# Fitting a nanobody to a GIY-YIG domain protein

A largely helical surface that mixes charged and nonpolar side chains poses a chemical problem: a binder has to shield the oily parts from water without leaving buried charges unpaired. The target here, a GIY-YIG domain-containing protein from the Bacteroidota/Chlorobiota group, presents such a surface to a 122-residue nanobody.

Target sequence: MDAHIYILCSKSLNKFYTGSTELEPTKRLELHLNKVYGNEKFTSIANDWELYYQHLCSNIRQAKLIENHIKKMKSRVYIQNLKKYPEIMTKLLLRYPGSSR

Starting nanobody: QVQLVESGGGLVQPGGSLRLSCAASGFTSSILWMTWVRQAPGKGPEWIADIFPGAAFYRDDSTKGRFTISRDNAKNTLYLQMTSLKPEDTALYYCTADTRVPGRPGALRSYRGPGTQVTVSS

Modelled complex:
Amino acid sequence: MDAHIYILCSKSLNKFYTGSTELEPTKRLELHLNKVYGNEKFTSIANDWELYYQHLCSNIRQAKLIENHIKKMKSRVYIQNLKKYPEIMTKLLLRYPGSSR
Amino acid sequence: QVQLVESGGGLVQPGGSLRLSCAASGFTSSILWMTWVRQAPGKGPEWIADIFPGAAFYRDDSTKGRFTISRDNAKNTLYLQMTSLKPEDTALYYCTADTRVPGRPGALRSYRGPGTQVTVSS
Repeated sequence: MDAHIYILCSKSLNKFYTGSTELEPTKRLELHLNKVYGNEKFTSIANDWELYYQHLCSNIRQAKLIENHIKKMKSRVYIQNLKKYPEIMTKLLLRYPGSSR
Repeated sequence: QVQLVESGGGLVQPGGSLRLSCAASGFTSSILWMTWVRQAPGKGPEWIADIFPGAAFYRDDSTKGRFTISRDNAKNTLYLQMTSLKPEDTALYYCTADTRVPGRPGALRSYRGPGTQVTVSS
């Protein structure tokens, strides 16, 4: 089952949001903007979320491991570098293979 | 021709400090970033810290509080300053370097050294 790591940005909040999904990332963004997950989601506090970054992962396990890694960095520069240097995601996919644990 | 050679490991008591070095030589392509990795017997590799253009990143807040990654471009040498060492830090520590593969966008060529042993014991 294919999965994606994705990152949204909001210019109004000047913030990034990192997630993982088995959906197409554009469909997942659509669900966030329509507040399908309720007003409790961090993404519900703005209406201008855009897809900033996405990458295919081998499965949802890999996507969640990479999501957790990116969240632990707590760094806008790291997120910006993911887009600027595609080699970073190449390395993360090897670092977190997502195959049976 | 390409070499990464670590040094600075050894036996230290809990609470001690060590400064690891990784000397890089023979690279014809620019090194995009470097990484410190450790591996204890019977465990998988554990990434400690990466150093990229303009930034350093650590595995977690605990690592950031005790370990500092840095790079001296003039000496082409990567460092890991370790303080407040604990027995669980015992491992083989090695560095890696990553370069781009010419003609293959997004692809990496990774190099690693043989490592230097760090043993933290009373």

Every complex is a computed model, so the binding outcomes are predictions and not measurements. Residues are numbered sequentially along each chain, without an antibody numbering scheme. Each design is made from, and compared with, the best so far, called the parent sequence.

## Design 1: P53K

Problem: Is P53K, in CDR2, expected to increase the binder's affinity for the target?

Solution: No; essentially no change is expected. Lysine rests against target Y85 as proline does, probably using its hydrocarbon stem. Binder F52 trades target Y78 for Y85, and binder W33 loses touch with target E87. These changes may roughly cancel, and the parent sequence stays.

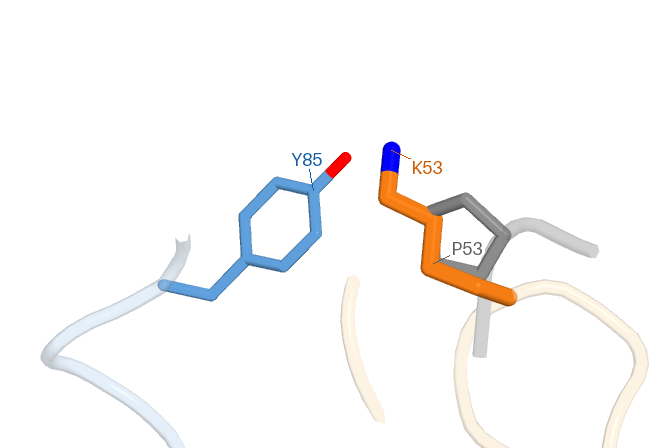
P53K beside target Y85, with the old side chain gray, the new one orange and the target residue blue. Here and below, any dashes link polar atoms that lie close in one sampled model; the text follows the consensus of the predictions, so the two can differ.

## Design 2: D98P

Problem: Would ordering D98P, in CDR3, give me a better binder than I have now?

Solution: No, a worse binder is predicted. Binder D98 forms a salt bridge with target K91, whereas the proline variant cannot be placed reliably on the target. Proline removes the charge and restricts the backbone, and either could contribute. D98 is retained.

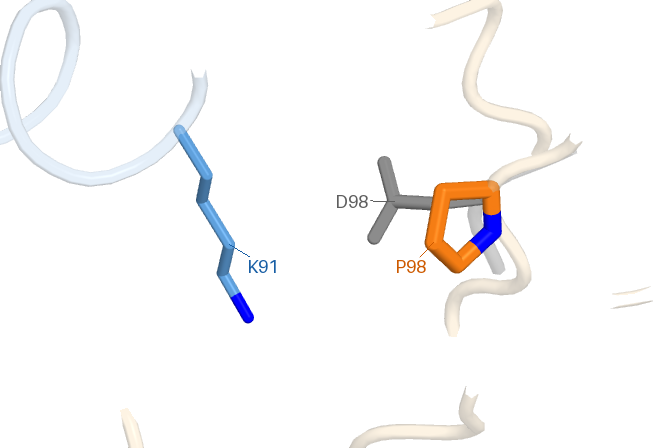
D98P shown with target K91.

## Design 3: W33E

Problem: How would you characterise the effect of W33E, in CDR1, on binding?

Solution: Very unfavourable: predicted binding suffers greatly. The tryptophan lies against target E87, I88 and K91, and with glutamate no dependable complex emerges. A likely reason is that a broad nonpolar face gives way to a negative charge beside the acidic E87. The mutation is dropped.

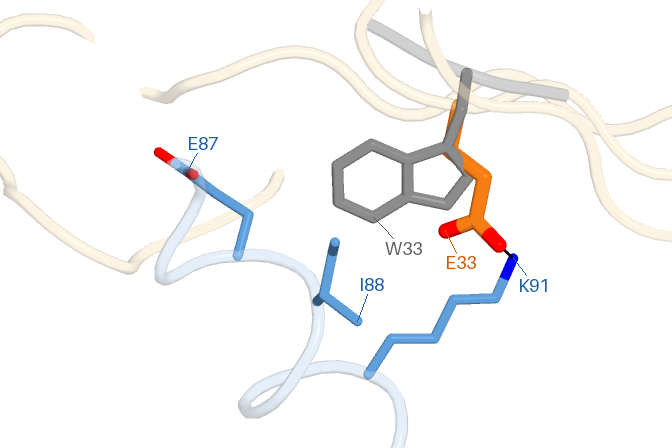
W33E shown with target E87, I88 and K91.

## Design 4: D50L

Problem: Is D50L, in CDR2, expected to raise affinity?

Solution: No; a large decrease is expected. Binder D50 pairs with target R95 in a salt bridge, and the leucine variant has no well-defined binding position. Leucine is similar in size but uncharged, so it probably leaves the arginine without a partner. The parent sequence is unchanged.

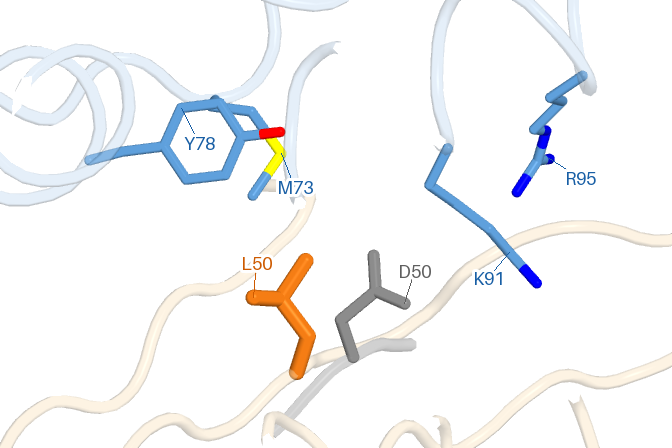
D50L amid target M73, Y78, K91 and R95.

## Design 5: W33F and F57W

Problem: Would ordering W33F in CDR1 together with F57W in CDR2 give me a better binder?

Solution: Yes, a better binder is predicted. The smaller ring at binder position 33 still covers target E87, I88 and K91. At position 57, phenylalanine touches target M73, S75 and Y78, while tryptophan keeps M73 and exchanges the others for packing and a hydrogen bond with target H69. Its larger ring and NH group may suit this partly polar patch, but neither mutation can be credited alone. Both enter the parent sequence.

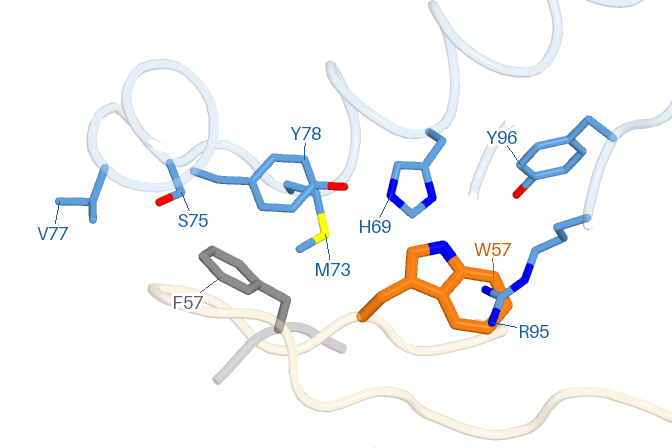
F57W with surrounding target residues, including H69, M73, S75 and Y78.

## Design 6: P53K

Problem: With binder F33 and W57 in place, how would you characterise the effect of P53K?

Solution: Favourable: modelled binding improves. Lysine keeps the contact with target Y85, although proline's backbone hydrogen bond to target N81 disappears. The nanobody shifts, so that its framework residue W47 meets target H69 and hydrogen-bonds to target Y96, and its F52 reaches Y85. Binder W57 and R100 stop packing against target H69 and E87, respectively.

The same mutation is neutral in Design 1, so the benefit seems to depend on the surrounding sequence, perhaps through this repositioning. K53 is carried forward.

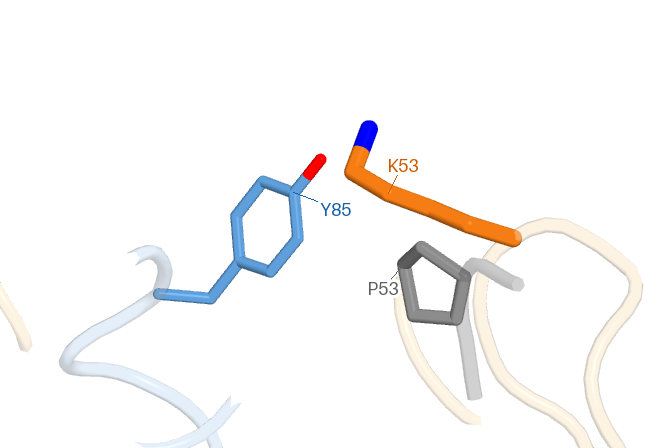
P53K beside target Y85, with the previous binder superimposed on the new pose.

## Design 7: W57M

Problem: Is W57M, in CDR2, expected to strengthen binding?

Solution: No; a decrease is expected. In the current parent sequence, the tryptophan spans target M73 and Y78, but methionine reaches only Y78. Binder W47 also loses its hydrogen bond to target Y96, though binder R100 regains packing against target E87. A flexible chain probably fills this space less well than a broad ring. W57 stays.

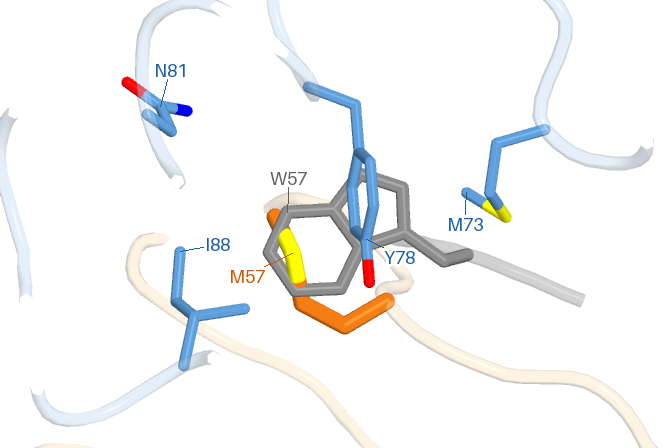
W57M shown with target M73, Y78, N81 and I88.

## Design 8: F33W and W57Y

Problem: Would I get a better binder by ordering F33W in CDR1 with W57Y in CDR2?

Solution: No, the prediction is a much worse binder. Tryptophan at binder position 33 keeps target I88 and K91 but loses E87, against which binder R100 now packs. Tyrosine at 57 touches target M73 and Y78 just as tryptophan does. These modest differences do not explain so large a drop, and the blame cannot be assigned to either mutation. Neither is kept.

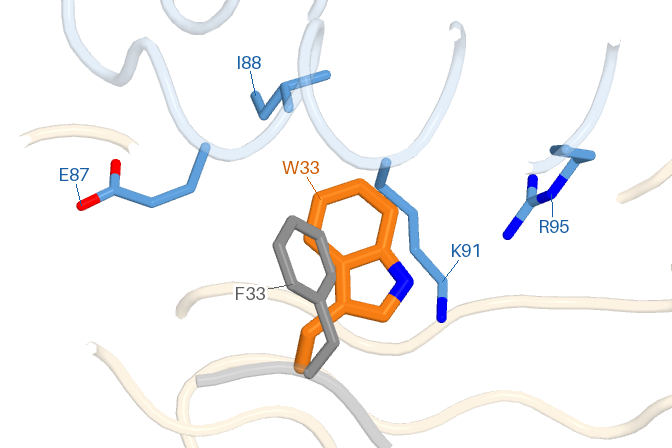
F33W shown with target E87, I88, K91 and R95.

## Design 9: Y58F

Problem: What effect does Y58F, in CDR2, have on binding?

Solution: Neutral: predicted binding is about the same. Either ring only grazes target M73, so the tyrosine hydroxyl appears to contribute little at the interface. The parent sequence keeps Y58.

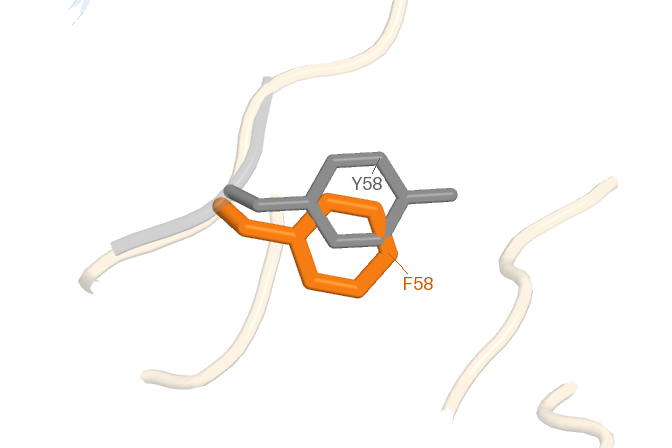
Y58F, with no target residue near enough to be drawn.

## Design 10: F52Y

Problem: Is F52Y, in CDR2, expected to increase affinity?

Solution: No; affinity is expected to fall. Tyrosine preserves phenylalanine's contacts with target Y85 and I88 and adds a hydrogen bond to target E87, so the contacts alone do not account for the result. One possibility is that stripping water from the hydroxyl and carboxylate costs more than the new bond repays. F52 remains.

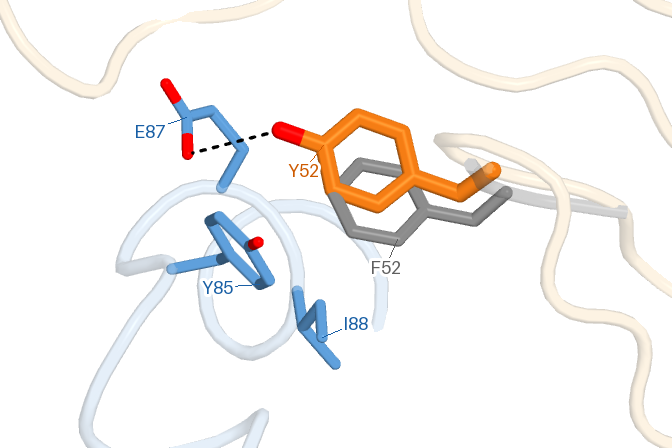
F52Y beside target Y85, E87 and I88.

## Design 11: D50R

Problem: Would ordering D50R, in CDR2, improve on the binder I have now?

Solution: No, a far worse binder is predicted. The aspartate that pairs with target R95 becomes a bulky positive residue, and the model settles on no reliable arrangement. Repulsion is plausible, but uncharged leucine also fares badly here, which points to the lost salt bridge as the shared cause. D50 is retained.

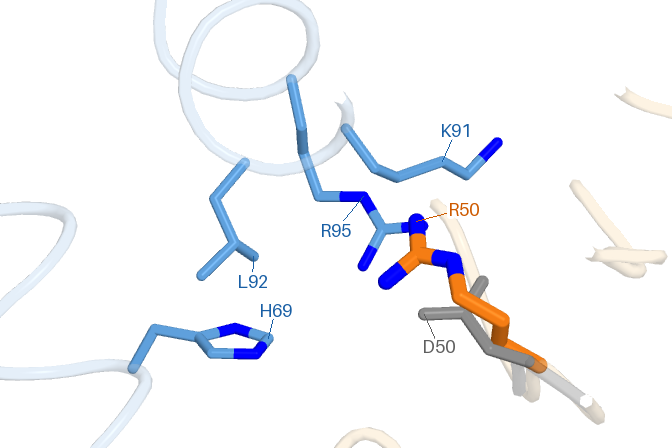
D50R overlaid on the earlier design's pose, with target H69, K91, L92 and R95.

## Design 12: L32F

Problem: How would you characterise the effect of L32F, in CDR1?

Solution: Neutral: computed binding hardly changes. Leucine touches target E87, and phenylalanine extends to target Y85 as well. Binder F52 and R100 gain packing against target N81 and E87, respectively, while binder W47 loses its hydrogen bond to target Y96. The gains and the loss may offset each other, and the parent sequence stands.

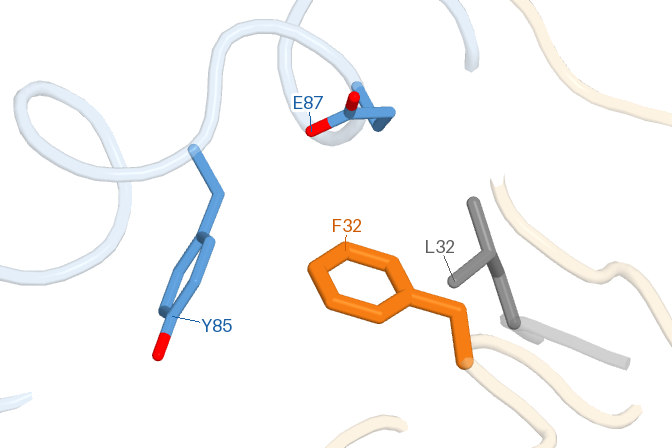
L32F beside target Y85 and E87.

## Design 13: D98Y

Problem: Is higher affinity expected from D98Y, in CDR3?

Solution: No; a steep decrease is expected. Aspartate both packs against target K91 and pairs with its charge, whereas tyrosine offers only packing, against target K91 and L94. Binder D50 picks up a salt bridge to K91 and binder W47 meets target M73, but binder R59 comes close to the like-charged target K72. Binder L32 and L108 lose target E87, and W47 loses its bond to target Y96.

Together with D98P, this suggests that the negative charge matters here and that extra packing cannot replace it. The mutation is dropped.

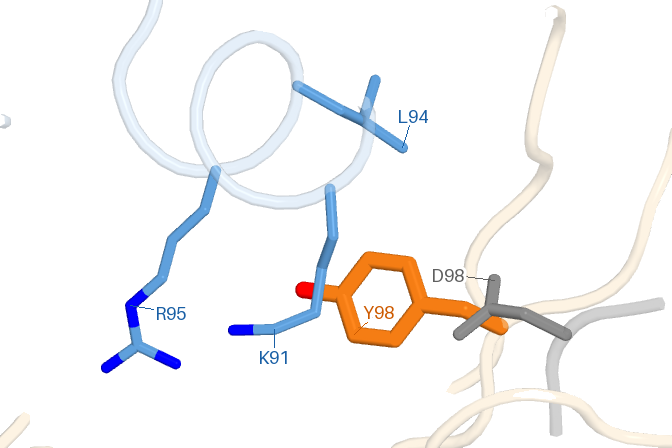
D98Y shown with target K91, L94 and R95.

## Design 14: F52G

Problem: Would ordering F52G, in CDR2, give me a better binder?

Solution: No, a much poorer binder is predicted. The phenylalanine covers target Y85 and I88, and without it the nanobody's placement is uncertain. Glycine probably leaves a gap over this nonpolar patch and may loosen the loop. The parent sequence keeps F52.

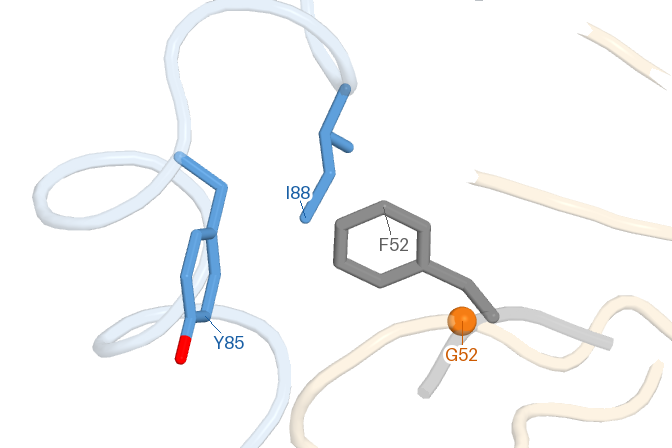
F52G beside target Y85 and I88.

## Design 15: L108E

Problem: What is the effect of L108E, in CDR3, on binding?

Solution: Strongly unfavourable: modelled binding suffers badly. Leucine lies across target E87, T90 and K91, while glutamate yields no trustworthy complex. Although those target residues are polar, leucine probably uses their hydrocarbon portions, and an acid here could be costly to bury and be repelled by E87. L108 stays.

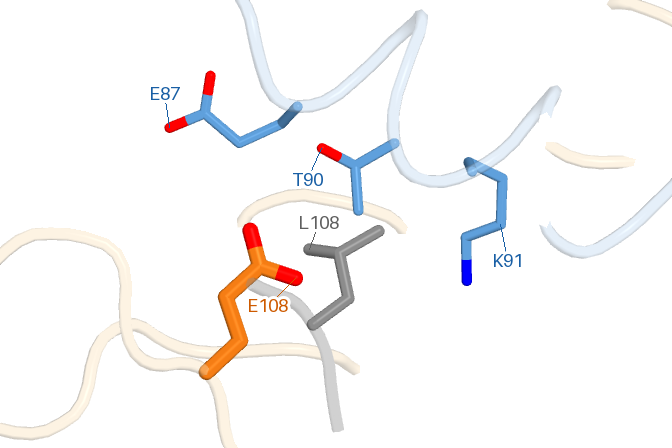
L108E shown with target E87, T90 and K91.

## Design 16: A55Y

Problem: Is A55Y, in CDR2, expected to increase affinity for the target?

Solution: Yes, an increase is expected. Alanine makes no consistent contact, whereas tyrosine reaches target V77 and N81. Around target E87, binder F52 and R100 gain packing as binder L32 and L108 lose it. The larger side chain probably helps by extending the interface over helical surface that alanine cannot reach. Y55 joins the parent sequence.

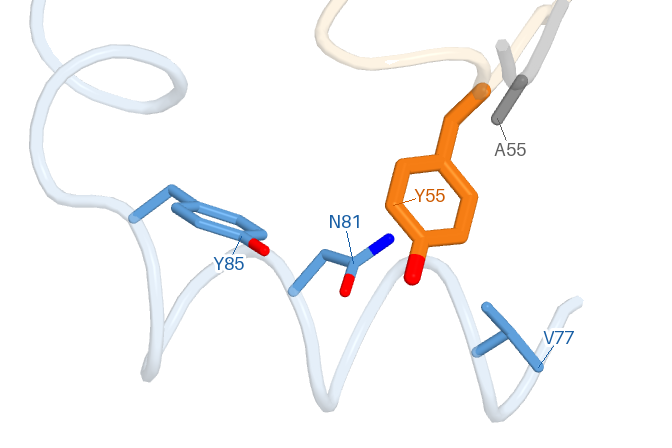
A55Y shown with target V77, N81 and Y85.

## The best design

Design 16 is the best overall, carrying W33F, P53K, A55Y and F57W. It is predicted to bind far better than the starting nanobody, and its modelled interface is well defined.

Final sequence: QVQLVESGGGLVQPGGSLRLSCAASGFTSSILFMTWVRQAPGKGPEWIADIFKGYAWYRDDSTKGRFTISRDNAKNTLYLQMTSLKPEDTALYYCTADTRVPGRPGALRSYRGPGTQVTVSS

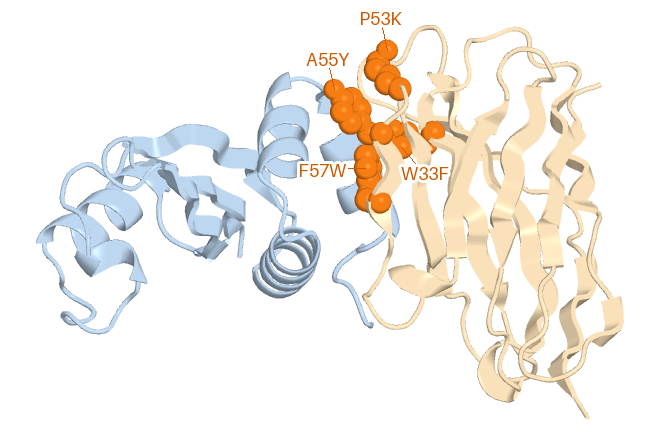
The whole final complex, with the target pale blue, the binder pale orange and the side chains that differ from the start as orange spheres.

## What this target wants from a binder

The predictions favour aspartates at binder positions 50 and 98, opposite target R95 and K91. Every replacement tried at either position lowers predicted binding. Binder R100 pairs with target E87, and binder W47 contacts target H69, R95 and Y96, though neither is tested by mutation.

Around these charge pairs, the models favour nonpolar packing: binder F33 against target E87, I88 and K91, binder F52 against target Y85, E87 and I88, and binder L108 against target T90 and K91. They also favour large aromatics in CDR2, with binder W57 over target M73, Y78 and I88, and binder Y55 over target V77 and N81. The gain from binder F33 and W57 is shown only as a pair, and lysine at 53 helps only in the design that already has them. Binder positions 32 and 58 accept phenylalanine without predicted benefit.

The predictions argue against acids at binder positions 33 and 108, removing the ring or adding a hydroxyl at 52, methionine at 57, and W33 combined with Y57. Overall, they favour a binder that keeps its acids opposite the target's basic residues and covers the neighbouring surface with well-fitted aromatic and aliphatic side chains.